Mutating a nanobody against the AbiEi antitoxin N-terminal domain-containing protein

The target was the transcriptional regulator AbiEi antitoxin N-terminal domain-containing protein from Hyphomicrobiales.

Target sequence, possibly a single domain: MQAPGRQQDFWSVTLSSPERAYLEVLMDVPETVSFEHANQLLQGMTTLSPRRMEQLLRKCTSVKVRRLFYWMAERNNYAWFKKLPAPKALDALGLGSGNRVLAKDGRLDSKYRITIPEEMWTAPALTTDKSAS

Starting nanobody, numbered sequentially rather than by an antibody scheme: QVQLQESGGGLVQAGGSLRLSCAASGSLSGILLIGWYRQAPGKEREFVAGIWADGTLVYADSVKGRFTISRDNDTVYLQMNSLKPEDTAVYYCAAIKRGSSRRGSIAYYWGQGTQVTVSS

The two are predicted to dock like this:
Amino acid sequence: MQAPGRQQDFWSVTLSSPERAYLEVLMDVPETVSFEHANQLLQGMTTLSPRRMEQLLRKCTSVKVRRLFYWMAERNNYAWFKKLPAPKALDALGLGSGNRVLAKDGRLDSKYRITIPEEMWTAPALTTDKSAS
Amino acid sequence: QVQLQESGGGLVQAGGSLRLSCAASGSLSGILLIGWYRQAPGKEREFVAGIWADGTLVYADSVKGRFTISRDNDTVYLQMNSLKPEDTAVYYCAAIKRGSSRRGSIAYYWGQGTQVTVSS
């Protein structure tokens, strides 16, 4: 019989793909996870599955996480990003409406309508080939 | 909650190898990623390599092909081959853990760091 503590391990061990775990990390931007750390983690994910990420994004009801993911992925210009649907094609929610203040003193990105720290506007983009399919 | 203890750093000539170890202890449930970051003098801390909860390995482009991350139980290893002077940095073991179940909170845990110096 499983103890209650083993169900917490169930979340981390058996169901957390890198794609899902990354979206969980984005849920805490900018509180406990900085934009820079979220970007660094994504820069290391050269083998991300666009099909799995699409499925997860369609199930993700957080406008913040959807916008933040697309912003992070687009600026890094990964090959797997080009295989994702446009945000409007995800579902009726898409990227939602209205501006979201993520970084208190940040600058608004007009496309994804989230505020971004100034230092992130000049961060170098990662150019990495990747095998997804 | 999570304690991380690094070892294995040192001075090595360019082209040489080192193996770093990270012993993890404490409350290890809910870890999403465990791995290595590094910080060179005057630079920001950067990601090096990690192991996602499902065992998937991930590497920064700057070390791919030269570094290998692995795990044996609660110990994580970083085998660093073909070392270059630009690899000189303090290397930190890090764990990213899912926090409170009430709200998605991510906690970072860091070791004390181990110095790696690569001489030319």
């Amino acid at each position: 019989m499983q103890a209650p503590g083993r169900q917490q391990d169930f979340w981390s061990v058996t169901l957390s793909s890198p794609e899902r775990a990354y979206l969980e990390v984005l849920m805490d931007v900018p509180e406990t996870v900085s934009f820079e750390h979220a970007n660094q983690l994504l820069q290391g994910m050269t083998t991300l599955s666009p099909r799995r990420m699409e499925q997860l994004l369609r199930k993700c009801t957080s406008v913040k996480v959807r916008r933040l993911f697309y912003w992070m992925a687009e600026r890094n210009n990964y090959a797997w990003f080009k295989k994702l649907p446009a945000p409007k094609a995800l579902d009726a929610l898409g990227l939602g409406s209205g501006n979201r203040v993520l970084a208190k003193d940040g600058r608004l990105d007009s496309k994804y309508r989230i505020t971004i720290p100034e230092e992130m506007w000049t961060a170098p983009a990662l150019t990495t080939d990747k095998s997804a399919s | 909650q999570v304690q991380l203890q690094e070892s294995g750093g040192g001075l090595v000539q360019a082209g040489g190898s080192l193996r770093l170890s990270c012993a993890a202890s404490g409350s290890l449930s809910g870890i999403l990623l465990i791995g290595w970051y590094r910080q060179a003098p005057g630079k920001e801390r950067e990601f090096v390599a990690g192991i996602w909860a499902d065992g998937t390995l991930v590497y920064a482009d700057s070390v791919k092909g030269r570094f290998t991350i692995s795990r044996d139980n609660d110990t994580v290893y970083l085998q660093m081959n073909s070392l270059k002077p630009e690899d000189t940095a303090v290397y930190y073991c890090a764990a990213i853990k899912r926090g409170s179940s009430r709200r998605g909170s991510i906690a970072y845990y860091w070791g004390q760091g181990t110095q790696v110096t690569v001489s030319s």

All structures and binding effects here were computed, and none was tested experimentally.

1. With Ile96Leu/Ile106Phe/Tyr108Leu in place, predicted binding fell below the baseline, which was the starting nanobody. All three mutations sat in CDR3. Ile96 had packed against target Leu41, whereas leucine only grazed Leu41 and Val25. Phe106 kept the backbone hydrogen bond to target Asp28 but traded Val33 for Glu24, and Leu108 gave up the tyrosine's contacts with target Val33 and His37. This step alone could not show which mutation was responsible.

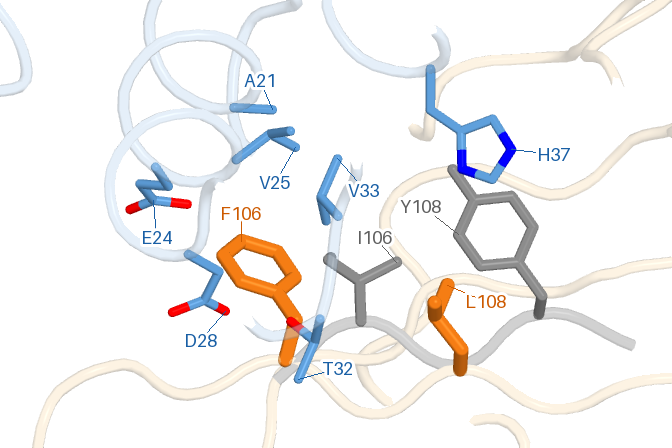
Ile106Phe and Tyr108Leu, with old side chains in gray, new ones in orange, and target residues including Val25, Asp28, Val33 and His37 in blue. Throughout, dashed lines are the polar contacts of just the one model drawn; the text goes by what most predictions agree on, which may be fewer bonds.

2. In silico, the Ala53Gly/Ile106Thr/Tyr108Thr variant's affinity was on par with the baseline, so it was not kept. Position 53 in CDR2 made only glancing contact either way. Thr106 lost target Val25 and Val33 but added a hydrogen bond to Asp28, while Thr108 found no lasting partner. The new bond, along with fresh packing of binder Leu32 on target Glu24, may have offset the lost hydrophobic contacts.

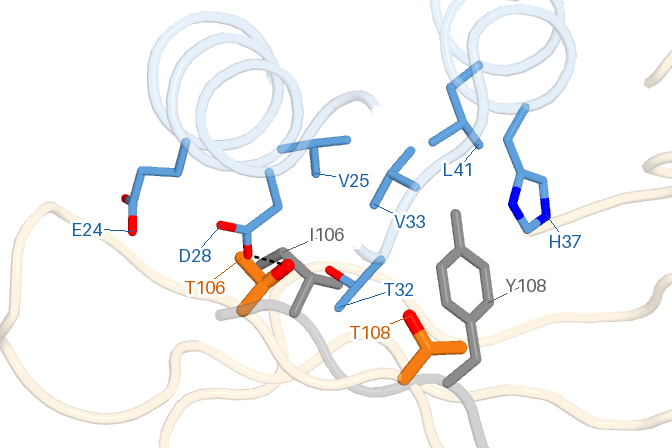
Ile106Thr and Tyr108Thr beside target Glu24, Val25, Asp28, Val33 and His37.

3. The Ile106Val mutation was predicted to leave the nanobody about as able to bind as before, and the baseline stood. Valine, one carbon smaller, no longer packed on target Val25 or Val33, but retained both the packing and the backbone hydrogen bond with Asp28. I inferred that those two hydrophobic contacts contributed little from this position.

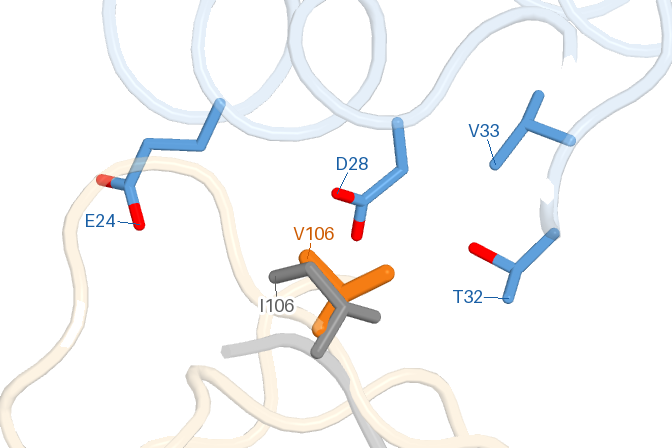
Ile106Val near target Glu24, Asp28, Thr32 and Val33, with the old binder laid onto the new pose.

4. With Ala53Leu/Arg98Tyr/Tyr108Leu installed, the nanobody was expected to be a far poorer binder, and the set was dropped. In the baseline, CDR3 Arg98 formed a salt bridge with target Glu24 and a hydrogen bond with Ser16. Tyrosine cannot supply that positive charge, which made it a plausible suspect. However, the variant could not be placed reliably on the target, so its new contacts were unknown.

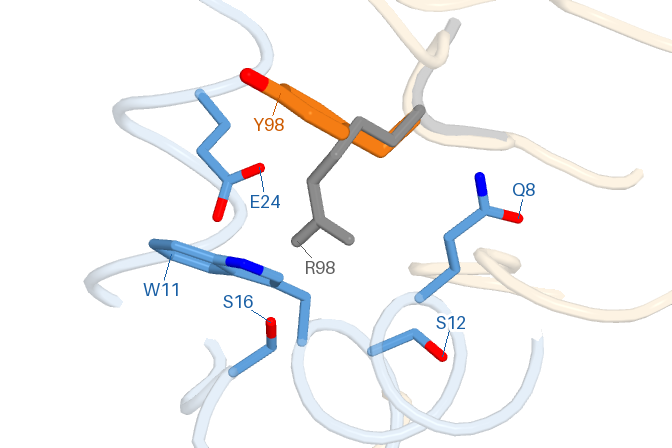
Arg98Tyr laid onto the earlier design's pose, near target Trp11, Ser12, Ser16 and Glu24.

5. I'd call Ile31Asn a loser for predicted binding, and it was not carried forward. Ile31 in CDR1 had only brushed target Ser12, and the asparagine variant gave no trustworthy bound model. The contacts did not explain the loss, though a polar side chain here might have altered the loop's shape.

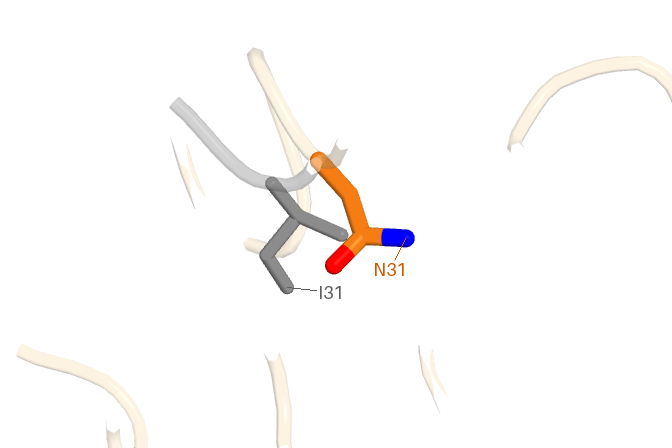
Ile31Asn, with no target residue close enough to be drawn.

6. With Tyr59Arg/Ile96His/Gly104Ser in place, computed binding dropped sharply, leaving the baseline unchanged. Binder Tyr59 and Gly104 had lightly touched target Gly44 and Asp28, respectively, while Ile96 rested on target Leu41. A polar histidine ring may have suited that hydrophobic spot poorly, but with three mutations and no dependable pose, this remained a guess.

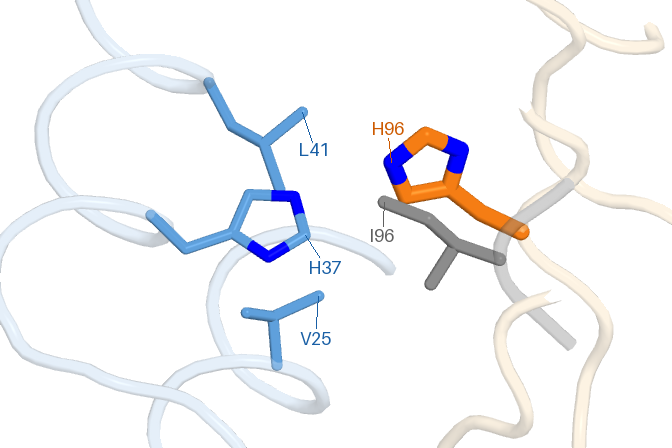
Ile96His with target Val25, His37 and Leu41.

7. In silico, the affinity of Tyr108Leu alone improved greatly over the baseline, and this variant became the new baseline. Tyrosine had lain against target Val33 and His37, whereas leucine packed on Thr32. Elsewhere, binder Leu32 gained target Glu24 and binder Trp52 gained target Leu41, while Ile106 let go of target Val33. The smaller aliphatic side chain perhaps let the other loops settle more snugly. Since steps 1 and 4 had included this same mutation, their losses probably came from its companions.

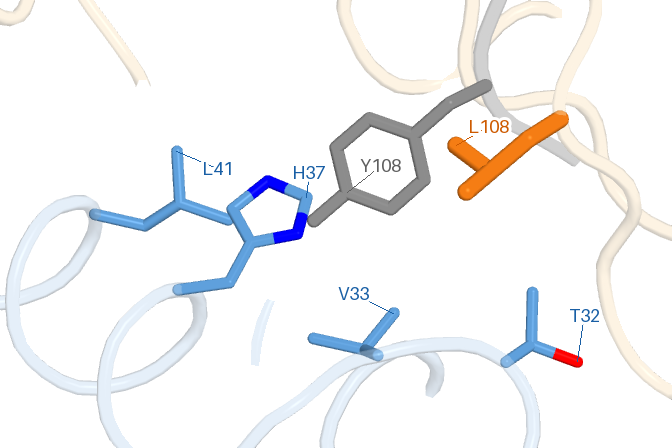
Tyr108Leu with target Thr32, Val33, His37 and Leu41.

8. The Ser29Leu/Gly30Met/Asp54Ile variant was predicted to be much less able to bind, and was discarded. In CDR1, previously unengaged positions now met the target, Leu29 packing on Gln2, Gln7 and Phe10 and Met30 skimming Thr14. In CDR2, Asp54's packing on target Pro18 gave way to faint contacts from isoleucine. Binder Leu32 lost target Glu24, framework Phe47 lost its backbone hydrogen bond to target Gln40, and binder Arg98 came near the similarly charged target Arg20. Extra contacts at the edge apparently did not make up for disturbing the existing site.

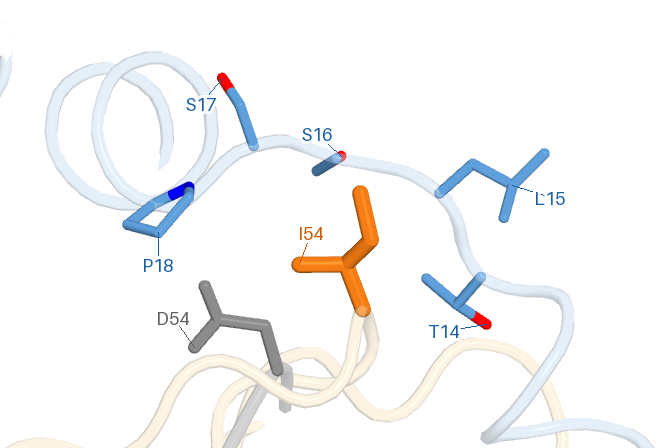
Asp54Ile alongside the target stretch from Thr14 to Pro18.

9. With Trp52Tyr/Asp54Trp/Arg98Gln installed, the nanobody was modelled as a far inferior binder, so the baseline held. Trp52 had spanned target Pro18, Ala21, Tyr22, Leu41 and Met45. Tyrosine packed only on Met45, although it hydrogen bonded to the Leu41 backbone. Trp54 covered target Leu15, Pro18 and Met45, and Gln98 replaced the salt bridge to target Glu24 with a neutral hydrogen bond. The pose shifted, and binder Phe47 lost contacts with target Gln40 and Leu41. Both the smaller ring at 52 and the missing charge at 98 could have contributed.

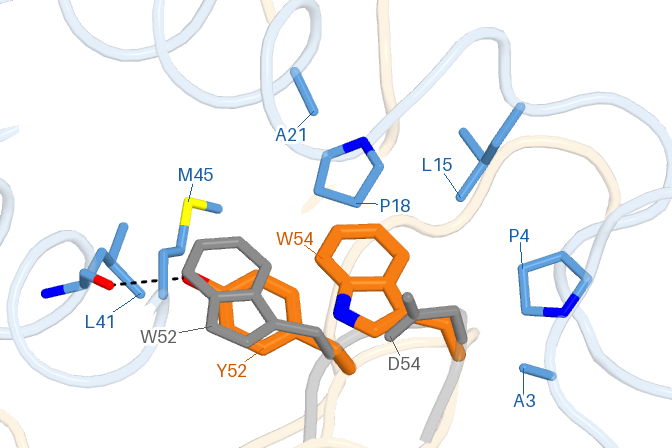
Trp52Tyr and Asp54Trp among target Leu15, Pro18, Ala21, Leu41 and Met45.

10. I'd call Leu32Val/Trp52Arg/Asp54Asn a heavy loser for predicted binding, and it was set aside. No reliable pose emerged, so only the old contacts offered clues. Leu32 had packed on target Ala21 and Glu24, and Asp54 on target Pro18. Putting charged arginine where Trp52 had covered a largely hydrophobic patch seemed the likeliest problem, though it was not tested alone.

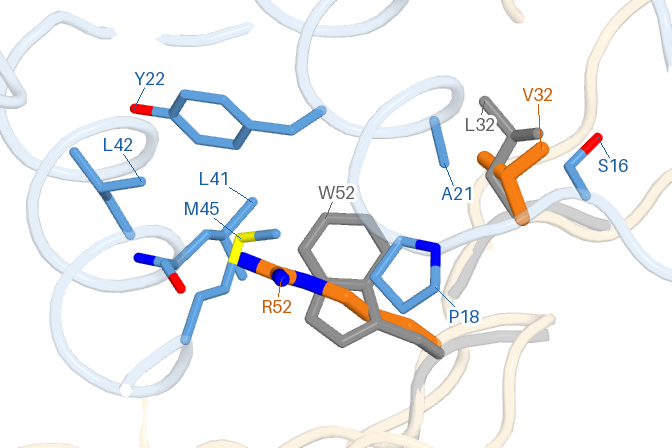
Trp52Arg and Leu32Val laid onto the earlier design's pose, near target Pro18, Ala21, Tyr22, Leu41 and Met45.

11. The computed affinity of Ala53Ile/Val58Gln/Ser105Met improved over the baseline, and all three mutations were carried forward. Position 53 moved its packing from target Leu15 to Ser16. Gln58 kept valine's contact with target Gly44 and added a hydrogen bond to the Leu41 backbone, which a valine side chain cannot make. Met105, like serine, only grazed target Asp28. Binder Leu33 and Ile106 picked up target Leu41 and Val25, respectively, although Leu108 left target Thr32, and Arg98 lost its bond to target Ser16 and approached Arg20. The glutamine's bond was an appealing explanation, but its share could not be separated.

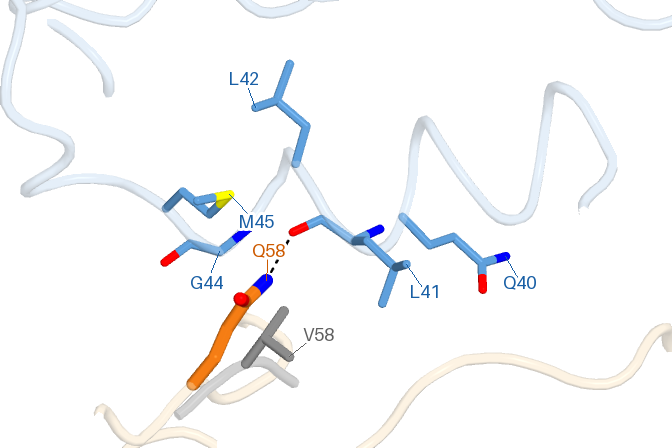
Val58Gln with target Gln40, Leu41, Leu42, Gly44 and Met45.

12. Leu28Tyr was predicted to leave the nanobody about equally able to bind, and was not adopted. Neither side chain at this CDR1 position made sustained contact with the target, which fitted the flat result. Binder Thr56 lost its packing on target Pro18 without evident cost.

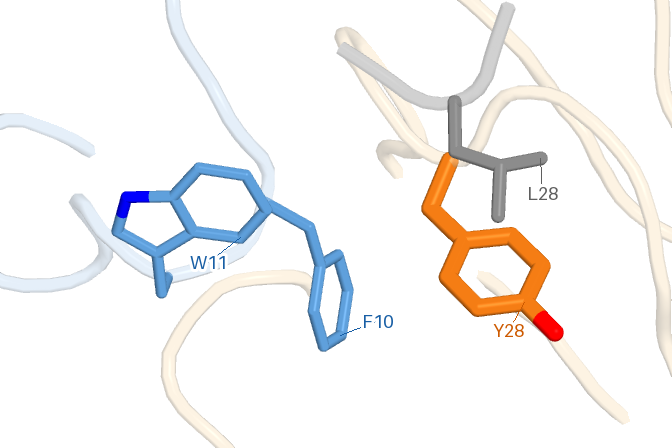
Leu28Tyr with target Phe10 and Trp11.

13. With Gly99Leu/Arg102Gly/Gly104Ser installed, the nanobody was expected to be a superior binder, and it became the baseline. Positions 99 and 102 had no stable target contact before or after. Gly104 had brushed target Glu24, Met27 and Asp28, while serine brushed Asp28 and Thr32, and binder Gln58 stopped packing on target Gly44. These contacts did not explain the gain. Moving glycines around CDR3 may have changed which shapes the loop preferred.

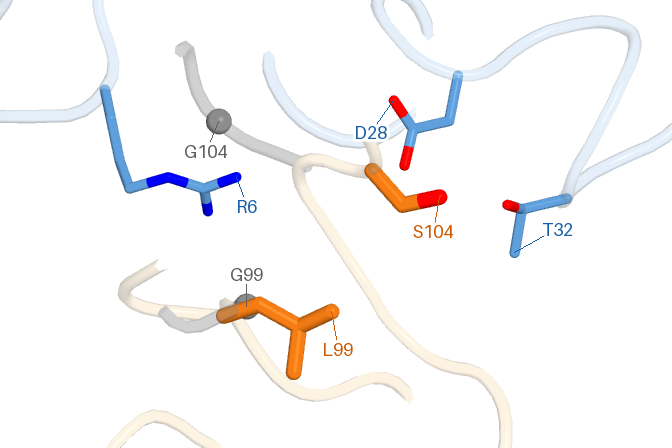
Gly104Ser and Gly99Leu near target Arg6, Asp28 and Thr32, with the old binder laid onto the new pose.

14. With Trp52Leu/Ser100Tyr/Leu108Asn in place, predicted binding fell steeply, and the set was rejected. Leu52 held target Pro18 and Met45 but lost Ala21, Tyr22 and Leu41. Position 100 stayed unengaged, while Asn108 kept the packing on target His37 and added a hydrogen bond to Gln40. The pose moved, and binder Phe47 left target Gln40 and Leu41 for Gly44. As in step 9, this suggested that a smaller residue at 52 could not fill the tryptophan's place, although Asn108 may also have mattered.

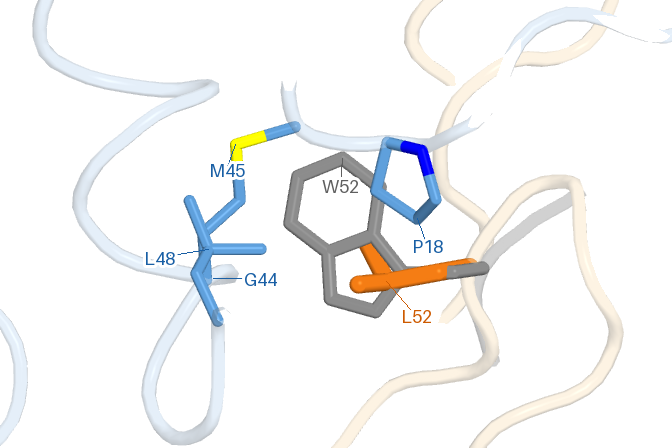
Trp52Leu near target Pro18, Gly44, Met45 and Leu48, with the old binder laid onto the new pose.

15. I'd call Leu33Pro/Arg98Ser/Met105Gly a big loser for modelled binding, and the baseline stayed. Leu33 had packed on target Leu41, Arg98 had paired with target Glu24, and Met105 had by now settled against target Met27 and Asp28. The variant had no convincing bound pose. Lost packing, lost charge and proline's restriction of the backbone were all possible causes.

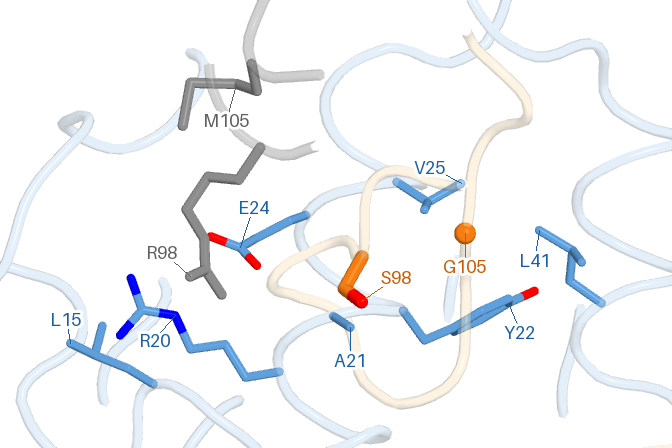
Met105Gly and Arg98Ser laid onto the earlier design's pose, near target Arg20, Ala21, Glu24 and Val25.

The best design came from step 13. It carried Ala53Ile/Val58Gln/Gly99Leu/Arg102Gly/Gly104Ser/Ser105Met/Tyr108Leu, had a confidently modelled interface, and was predicted to bind far better than the start.

Final sequence: QVQLQESGGGLVQAGGSLRLSCAASGSLSGILLIGWYRQAPGKEREFVAGIWIDGTLQYADSVKGRFTISRDNDTVYLQMNSLKPEDTAVYYCAAIKRLSSGRSMIALYWGQGTQVTVSS

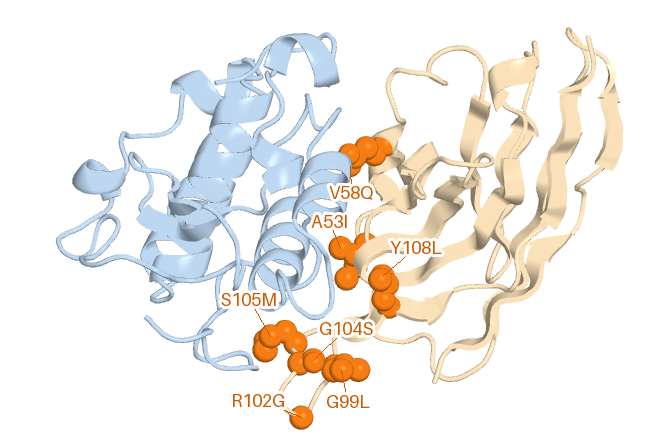
The whole final complex, with the target in pale blue, the binder in pale orange, and side chains that differ from the start as orange spheres.

The predictions favored hydrophobic coverage of the target's helices. Binder Trp52 covered target Pro18, Ala21, Tyr22, Leu41 and Met45, supported by binder Leu32, Leu33 and Phe47, with Ile96 on target Val25. Around that core, the favored design had polar anchors: a positive Arg98 for target Glu24, backbone hydrogen bonds from 105 and 106 to target Asp28, Gln58 bonding to the backbone of target Leu41 and Gln43, and framework Tyr37 bonding to target His37.

At binder position 108, the predictions strongly preferred leucine to tyrosine, the only gain traced to a single mutation, while 106 accepted valine as well as isoleucine. They argued against replacing Trp52 or Arg98, since every such variant fared far worse, though always alongside other mutations. They also disfavored asparagine at 31, and combinations that gained peripheral contacts while loosening Phe47's hold on target Gln40.